# Designing an antibody Fv against a bacterial 3-methylmercaptopropionyl-CoA ligase

Target sequence: MIISGGENVYSAEVELALLKHPDIAMAAVVGAPDEKWGERVTALIVPKQGAALTEGEIQSHCRELLAGYKVPKTVLFEAALPLTPSGKVQKGPLRERLRHQ

Starting Fv, numbered sequentially along each chain: VH: QVQLQQPGTELVNPGASLKMSCKTSGYDFSFSHTHWVKQTPGQGLEWIGAILPVLGLISYSQKFKGKATLTTDTSSSTAYMQLSSLTSEDSAVYYCARSKRDSLQYWGQGTSVTVSS VL: QIVLTQSPSSLAVSVGEKVTLSCKSSQSLYLEFFEENYLAWYQQKSGRSPKLLLHWASTRASGVPDRFTGSGSGTDFTLTISSVKAEDLAVYYCQQSRTDVWTFGGGTKLEIK

Predicted complex (target, then binder):
């Protein structure tokens, strides 16, 4: 659970919304440190091969599905995401990387 | 073709419980919030709560905590609201609605509940 | 919880007149990052379900006539009907979605003389 601007944001809800986009292969949502919000809702996206996605397109997609305060304020595009042996995304490494603005 | 279907009327005795249905079609029920709204005759709309079936996430208005219980059956795309310990103050029309773009874009026709005394 | 106060509670106007309805929020509904206000307006005719008119304060829902416009930001919002028609006889509600607990205003009853 992410607390952004005093509001609770469940990363799983945001991830499910992201994965409804036909051009997203993988998504992870974490809270990154933010001076204004406490935590900044941050999406890390692996596009499907050949897809051209922008931060604005991802945010617009989420605005159709999620309450506005849950929409990722930062969208980062990745070639791959770190996985556990069971195939779950490892969020620890992602949070550590994002501790530096 | 988004539809939310509710039974039209319910007559119930004081002190009883009532579980009403909202059967949906034409959209992804599991990933959509279903909201419930009360309207007392001659009065305004009151938001009761919302449920997101895929994650089992539920929000209630403070006034309705302990009065209303929201559940779903994803296999039948049906939302339920149970009202407990009915009194005449619970006599109202109850709507279910689907939210999109931070608003209630699709509404059921409402269930008119009368608590007889 | 966020309280929405609508005014007037009722009014009567003639066909063709301009109508302005007020909704005031106890807390700001503005989200700075997206520059949006989390307010919706609904129309409810007697015996029918509410119908969405506007979301995000000023964005018309599909099929809503251009005579319905929304304005305002923060705590003060307005629904304007530029030229009232007979079919606009209804109660109008505002509603906020700024948090996970939603609330409605008390409504404004519009009557046609």
């Amino acid at each position: 659970m992410i607390i952004s601007g005093g509001e609770n944001v469940y990363s799983a809800e945001v991830e499910l919304a992201l994965l409804k986009h036909p051009d997203i292969a993988m998504a992870a949502v974490v809270g990154a440190p933010d001076e204004k919000w406490g935590e900044r809702v941050t999406a890390l996206i692996v596009p499907k091969q050949g897809a051209a996605l922008t931060e604005g397109e991802i945010q617009s997609h989420c605005r159709e599905l999620l309450a506005g305060y849950k929409v990722p304020k930062t969208v980062l595009f990745e070639a791959a995401l770190p996985l556990t042996p069971s195939g779950k995304v490892q969020k620890g490494p992602l949070r550590e990387r994002l501790r530096h603005q | 073709q988004v539809q939310l279907q509710q039974p039209g009327t319910e007559l119930v005795n004081p002190g009883a419980s009532l579980k009403m249905s909202c059967k949906t079609s034409g959209y992804d029920f599991s990933f959509s919030h279903t909201h419930w709204v009360k309207q007392t005759p001659g009065q305004g709309l009151e938001w009761i709560g919302a449920i997101l079936p895929v994650l089992g996430l539920i929000s209630y208005s403070q006034k309705f905590k302990g009065k209303a219980t929201l559940t779903t059956d994803t296999s039948s795309s049906t939302a339920y609201m149970q009202l407990s310990s009915l009194t005449s103050e619970d006599s109202a029309v109850y709507y279910c609605a689907r939210s999109k773009r931070d608003s209630l874009q699709y509404w059921g026709q409402g269930t008119s509940v009368t608590v007889s005394s | 919880q966020i309280v929405l106060t609508q005014s007037p509670s009722s009014l009567a106007v003639s066909v063709g007149e301009k109508v302005t309805l007020s909704c005031k929020s106890s807390q700001s509904l503005y989200l700075e990052f997206f520059e949006e206000n989390y307010l919706a307006w609904y129309q409810q005719k007697s015996g029918r379900s509410p119908k969405l008119l506007l979301h995000w304060a000023s964005t018309r829902a599909s099929g809503v006539p251009d005579r319905f416009t929304g304005s305002g930001s923060g705590t003060d919002f307005t629904l304007t009907i530029s030229s009232v028609k007979a079919e606009d006889l209804a109660v109008y509600y505002c509603q906020q979605s700024r948090t996970d607990v939603w609330t409605f205003g008390g409504g404004t009853k519009l009557e046609i003389k």

Every structure and binding outcome described here was computed, not measured.

## Round 1

The model indicated that VH p.His33Gln + VL p.Phe34Asn greatly weakened the interface. VH His33 had only grazed the target, whereas VL Phe34 in CDR-L1 had rested against target Gln59, Arg63 and Val71. No reliable pose emerged, perhaps because a small amide could not replace that ring.

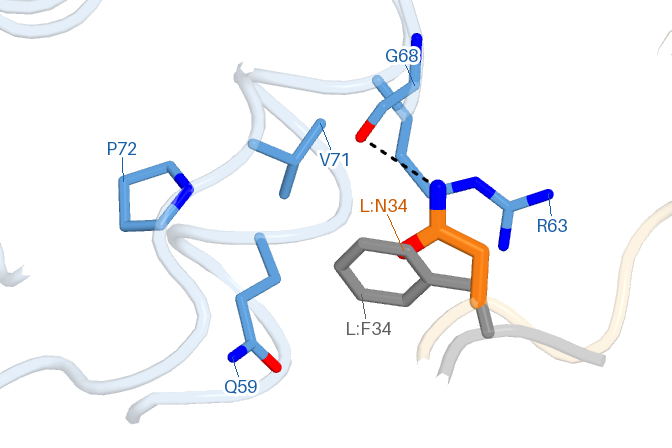
VL p.Phe34Asn, old side chain gray and new orange, with target Gln59, Arg63 and Val71 in blue. These views use one predicted model apiece and draw its polar contacts as dashes; the text counts only contacts that most of the models share.

## Round 2

VH p.Leu55Gln + p.Leu57Ile + p.Arg101Lys + VL p.Phe33Lys likely disfavored complex formation strongly, and the model could not place the Fv. VH Leu55 in CDR-H2 had covered target Ala12, Glu13 and Leu16, while VL Phe33 had lain against target Lys73. Adding polarity at the first site and like charge at the second were plausible costs.

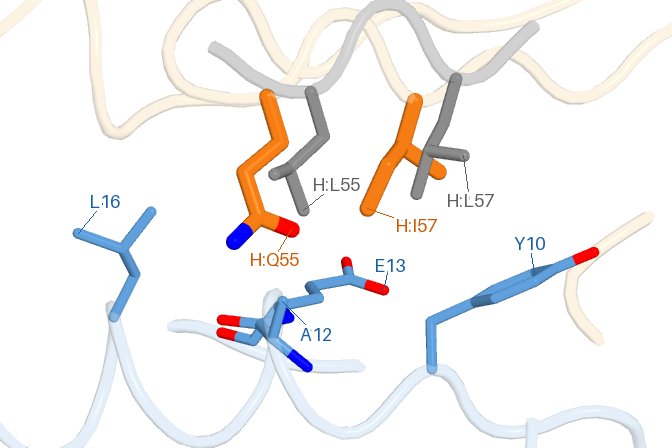
VH p.Leu55Gln + p.Leu57Ile with target Tyr10, Ala12, Glu13 and Leu16.

## Round 3

Relative to the parent, still the starting Fv, VL p.Leu31Val + p.Phe33Asp + p.Phe34Tyr + p.Glu36Asp made a far poorer predicted binder. All four CDR-L1 positions had touched the target, around Arg63, Gly68 and Lys73. Lost hydrophobic surface may have mattered, but no dependable pose remained to inspect.

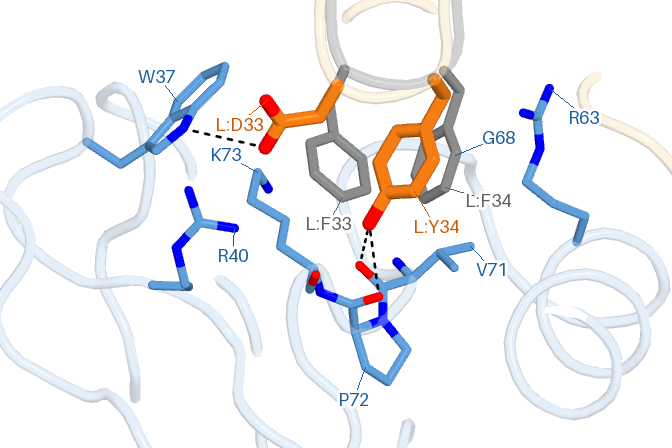
VL p.Phe34Tyr + p.Phe33Asp with target Arg63, Val71 and Lys73.

## Round 4

Following VL p.Phe33Leu + p.Glu36Asp, the Fv was predicted to bind much more tightly, and it became the parent. VL Leu33 met target Gln59 and Val71 instead of Lys73, and the shorter VL Asp36 kept the salt bridge to target Arg63. VL Tyr38 gained a hydrogen bond to the target Tyr69 backbone, and VL Trp56 reached target Arg63, although VH Leu55 left target Leu16. Together, the mutations seemed to seat VL more snugly.

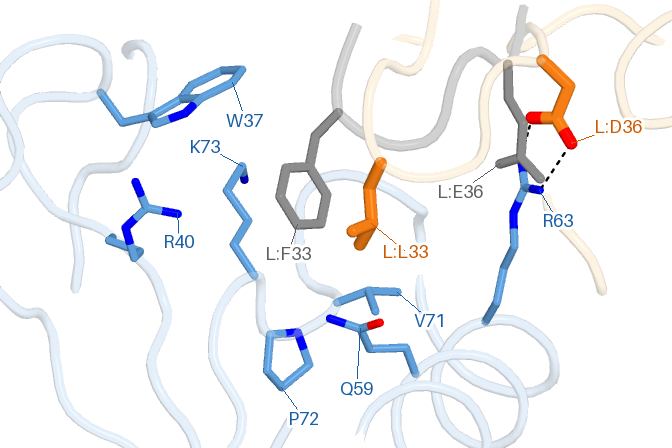
VL p.Phe33Leu + p.Glu36Asp with target Gln59, Arg63, Val71 and Lys73.

## Round 5

Introduced into this parent, VL p.Leu31Gln + p.Glu32Asp + p.Leu33Tyr + p.Tyr38Phe severely compromised predicted affinity. VL Phe38 lacked the hydroxyl for the bond to target Tyr69, and VL Tyr33 gave up target Val71. Yet that tyrosine formed hydrogen bonds to target Gln59 and the Lys73 backbone, and VL Asp32 still paired with target Lys36, so the contacts only partly explained the drop.

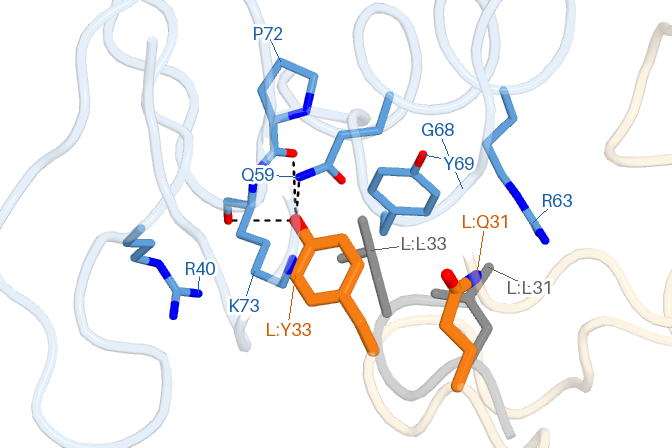
VL p.Leu33Tyr + p.Leu31Gln with target Gln59, Gly68 and Lys73.

## Round 6

According to the model, VH p.Phe31Val + p.Leu57Trp + VL p.Leu33Trp + p.Arg98Asn sharply weakened the interface, leaving no credible pose. Valine offered less surface where VH Phe31 had covered target Leu16, Ala17 and Lys20. The tryptophans may have crowded sites that had accommodated leucine, beside target Tyr10 and Val71.

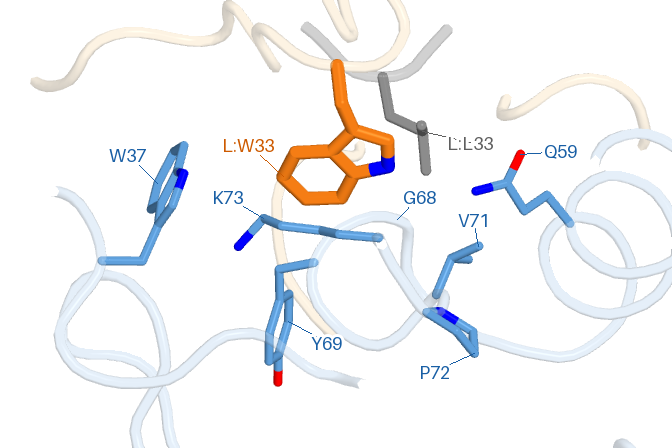
VL p.Leu33Trp with target Gln59, Val71 and Lys73.

## Round 7

VH p.Phe31Trp + p.Asp102His likely favored complex formation and gave the next parent. The pose shifted: VH Trp31 lay against target Lys20, His61 and Leu65, while VH His102 in CDR-H3 touched target Ala67 and bonded to the backbone of Arg63 instead of Gly68. VH His33 and Leu52 also converged on target Leu65. Covering that leucine may have outweighed the lost salt bridge between VH Asp28 and target Lys20.

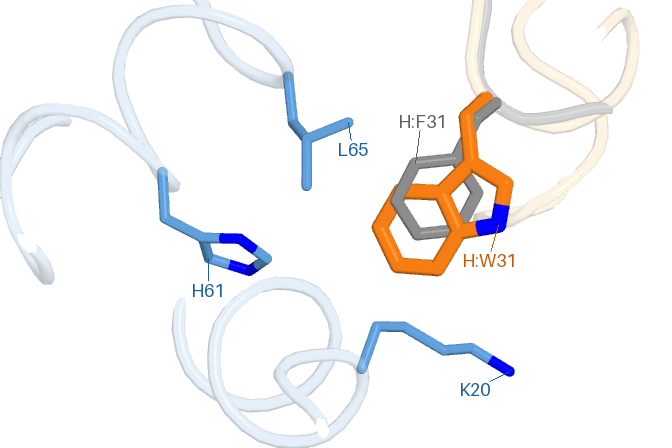
VH p.Phe31Trp with target Lys20, His61 and Leu65, the old binder laid onto the new pose.

## Round 8

Compared with the parent, VL p.Leu31Ile + p.Glu35Lys made an essentially equivalent predicted binder and was not retained. Isoleucine covered target Gly68 and Tyr69 as leucine had. VL position 35 made no stable contact with either charge, which probably explained why the reversal was tolerated.

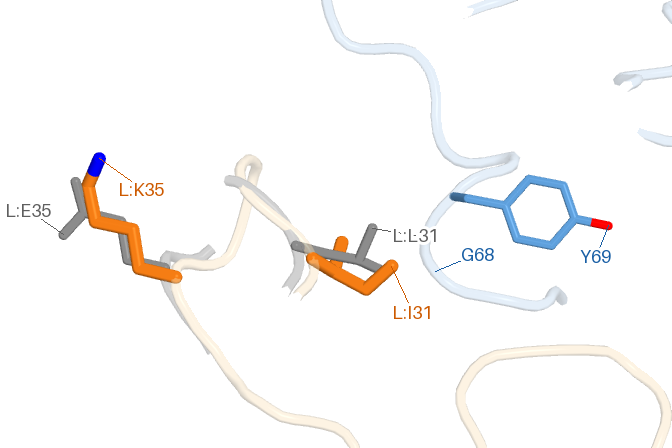
VL p.Leu31Ile + p.Glu35Lys with target Gly68 and Tyr69.

## Round 9

After VH p.Leu55Val + VL p.Leu31Met + p.Tyr38Phe + p.Asp100Asn, the Fv was expected to bind far less tightly, and its placement became uncertain. VH Leu55 had spanned target Leu16, Ala17, Lys20 and Leu65, possibly beyond a valine's reach. The mutations also removed the VL Tyr38 hydroxyl, by then bonded to target Arg63, and the VL Asp100 charge paired with target Lys70.

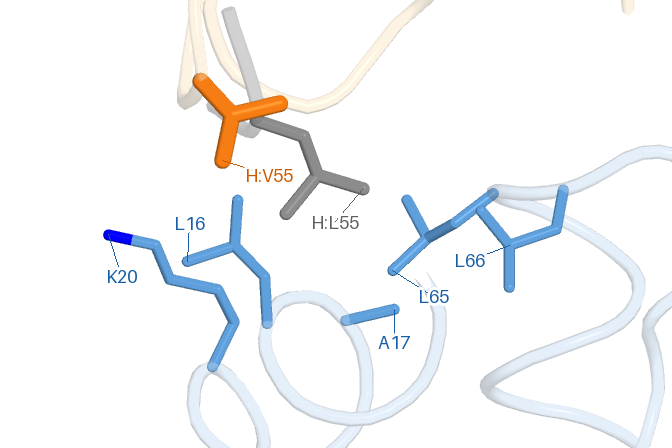
VH p.Leu55Val laid onto the parent's pose, with target Leu16, Ala17, Lys20 and Leu65.

## Round 10

Introducing VH p.Trp31Phe + p.His102Gly + VL p.Leu31Ile + p.Glu32Asp badly compromised predicted affinity, with no convincing pose. Both VH side chains installed in round 7 shrank, as did the VL acid that had reached target Lys36 and Trp37. These losses were likelier causes than the previously tolerated isoleucine.

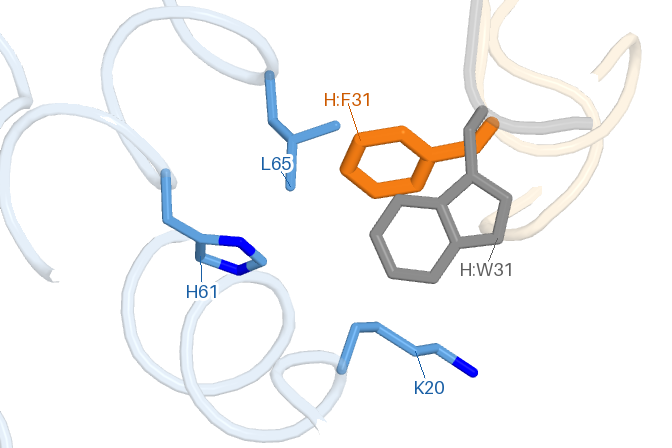
VH p.Trp31Phe laid onto the parent's pose, with target Lys20, His61 and Leu65.

## Round 11

In the model, VH p.Val54Leu + p.Leu55Trp weakened the interface drastically. Both CDR-H2 residues had sat against the target helix bearing Lys20. The larger side chains may not have fitted there, although no trustworthy pose was available to confirm a clash.

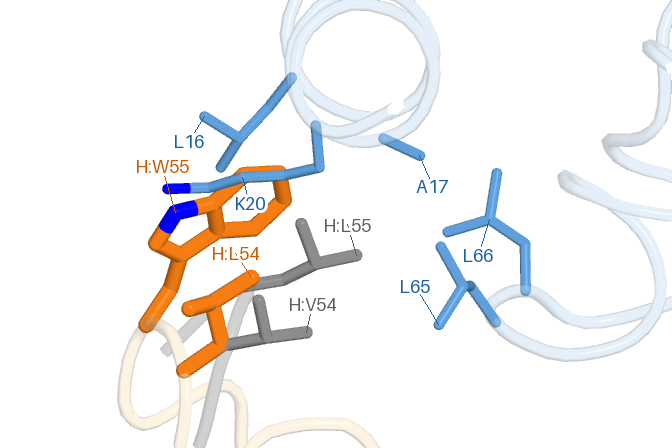
VH p.Leu55Trp + p.Val54Leu laid onto the parent's pose, with target Leu16, Ala17 and Lys20.

## Round 12

VH p.Gln105Asp + VL p.Leu31Ile likely left complex formation about unchanged, so the parent stayed. Neither side chain at VH 105 engaged the target steadily, and VL Ile31 again preserved the contacts with target Gly68 and Tyr69.

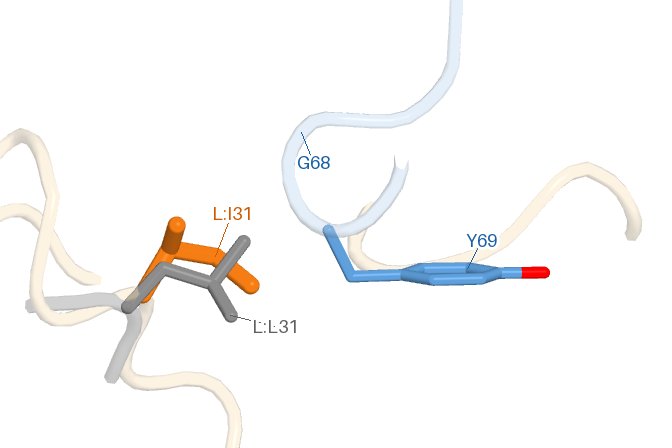
VL p.Leu31Ile with target Gly68 and Tyr69.

## Round 13

Against the parent, VL p.Phe34Tyr + p.Arg98Ser made a poorer predicted binder. VL Tyr34 held target Arg63 but lost Gln59, with no hydrogen bond to repay its added hydroxyl. In CDR-L3, serine gave up the salt bridge from VL Arg98 to target Glu7. Either change could have contributed.

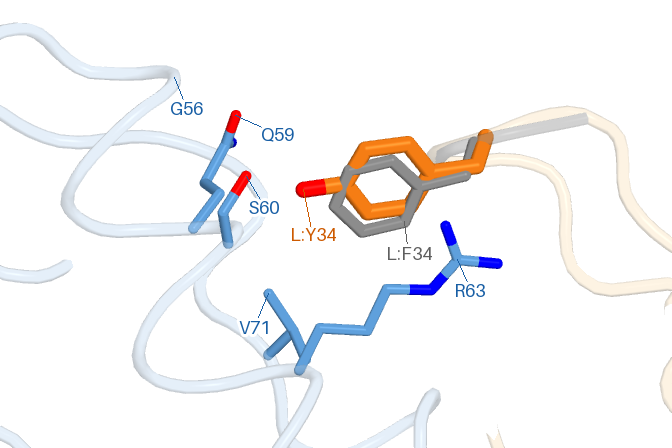
VL p.Phe34Tyr with target Gln59, Arg63 and Val71.

## Round 14

Following VH p.Leu57Thr + p.Ser99Gln + p.Arg101Asn + VL p.Leu31Ile, the Fv was predicted to bind more tightly and replaced the parent. VH Ser99 had scarcely reached target Glu64, but the longer glutamine formed hydrogen bonds to both its side chain and backbone. VH Asn101 kept a main-chain bond to the same glutamate, VH Thr57 largely withdrew from target Glu13, and VL Ile31 kept its contacts. The glutamine was the most plausible source of the gain, though it was never tested alone.

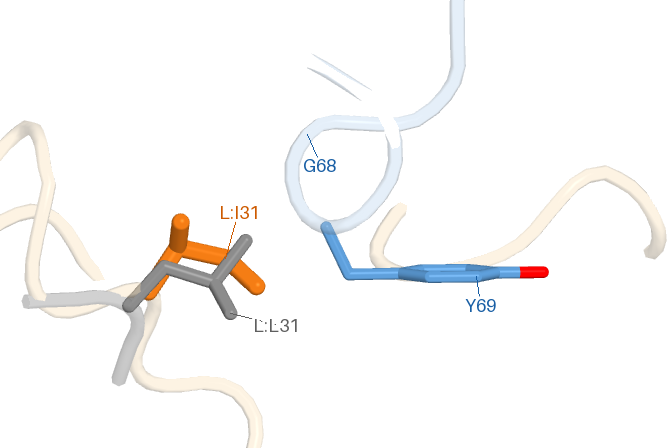
VL p.Leu31Ile with target Gly68 and Tyr69.

## Round 15

Placed in the new parent, VH p.Leu55Phe + VL p.Glu32Arg + p.Phe34Asn + p.Asp36Val heavily compromised predicted affinity, and the model settled on no pose. The acids paired with target Lys36 and Arg63 both disappeared, one becoming a potentially repulsive arginine. Hydrophobic contacts at VH 55 and VL 34 were at stake too.

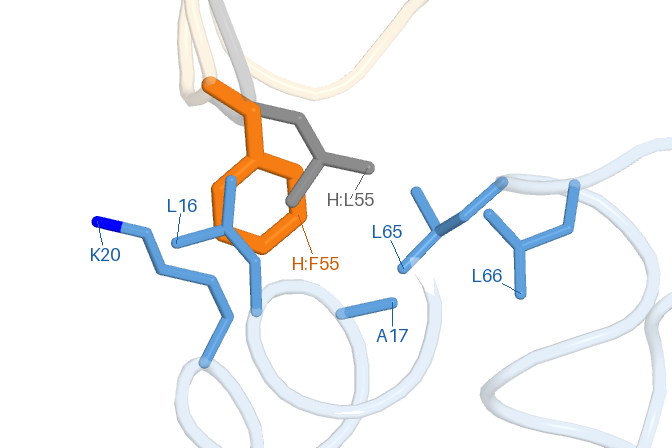
VH p.Leu55Phe laid onto the parent's pose, with target Leu16, Ala17 and Lys20.

## Round 16

The model indicated that VH p.Leu52Ser + VL p.Phe34Ile greatly weakened the interface. Serine lost the hold that VH Leu52 had on target Leu65. VL Ile34 still touched target Arg63 and Val71, but VL Ile31 and Leu33 slipped off target Tyr69 and Gln59, and VH Leu55 left target Leu16. The smaller side chains appeared to loosen both domains.

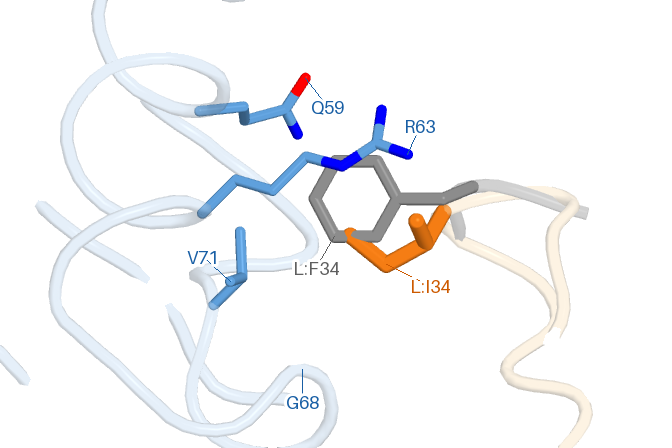
VL p.Phe34Ile with target Gln59, Arg63 and Val71.

## Round 17

VH p.Trp31Arg + VL p.Arg98Tyr likely left complex formation roughly unaffected and was not adopted. VH Arg31 only brushed target Lys20, His61 and Leu65, and VL Tyr98 lost the salt bridge to target Glu7. The contacts did not explain this tolerance, which suggested that neither original side chain was indispensable by then.

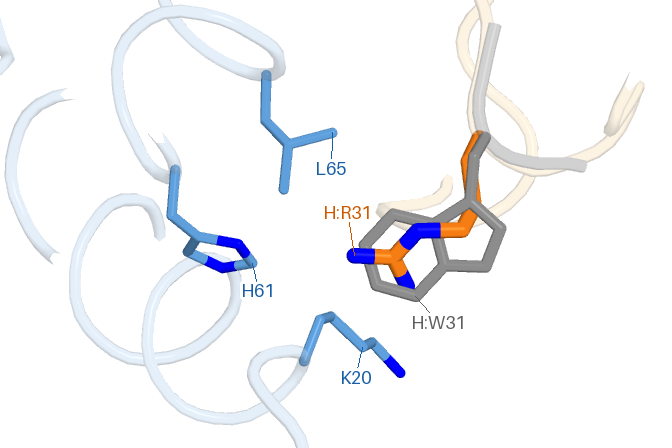
VH p.Trp31Arg with target Lys20, His61 and Leu65.

## The final design and what the target favored

The round 14 design was best overall, with a confident modelled interface and far better predicted binding than the start. It carried VH p.Phe31Trp + p.Leu57Thr + p.Ser99Gln + p.Arg101Asn + p.Asp102His and VL p.Leu31Ile + p.Phe33Leu + p.Glu36Asp.

Final Fv: VH: QVQLQQPGTELVNPGASLKMSCKTSGYDFSWSHTHWVKQTPGQGLEWIGAILPVLGTISYSQKFKGKATLTTDTSSSTAYMQLSSLTSEDSAVYYCARQKNHSLQYWGQGTSVTVSS VL: QIVLTQSPSSLAVSVGEKVTLSCKSSQSLYIELFEDNYLAWYQQKSGRSPKLLLHWASTRASGVPDRFTGSGSGTDFTLTISSVKAEDLAVYYCQQSRTDVWTFGGGTKLEIK

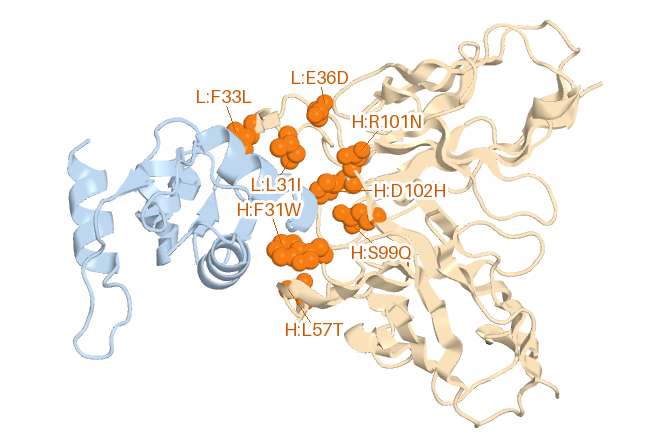
The final complex, target pale blue and Fv pale orange, with side chains that differ from the start as orange spheres.

The predictions favored a binder centered on the target stretch from Gln59 to Lys73. In VL, that meant leucine at 33 and phenylalanine at 34 near target Val71, leucine or isoleucine at 31 over target Gly68, and the Tyr38 hydroxyl. Acids at VL 32, 36 and 100 complemented target Lys36, Arg63 and Lys70.

In VH, the predictions favored leucines at 52 and 55, against target Leu65 and Leu16 respectively. Glutamine at 99 and histidine at 102 supplied hydrogen bonds to target Glu64 and the Arg63 backbone. VH 31 and VL 98 appeared more flexible, and VL 35 and VH 105 offered no evident gain.

Every variant that replaced VH Leu55 or VL Phe34, Glu32 or Tyr38 was predicted to bind worse, as was every one with a charged residue, tyrosine or tryptophan at VL 33. These changes always came with others, so they marked combinations to avoid without establishing individual causes.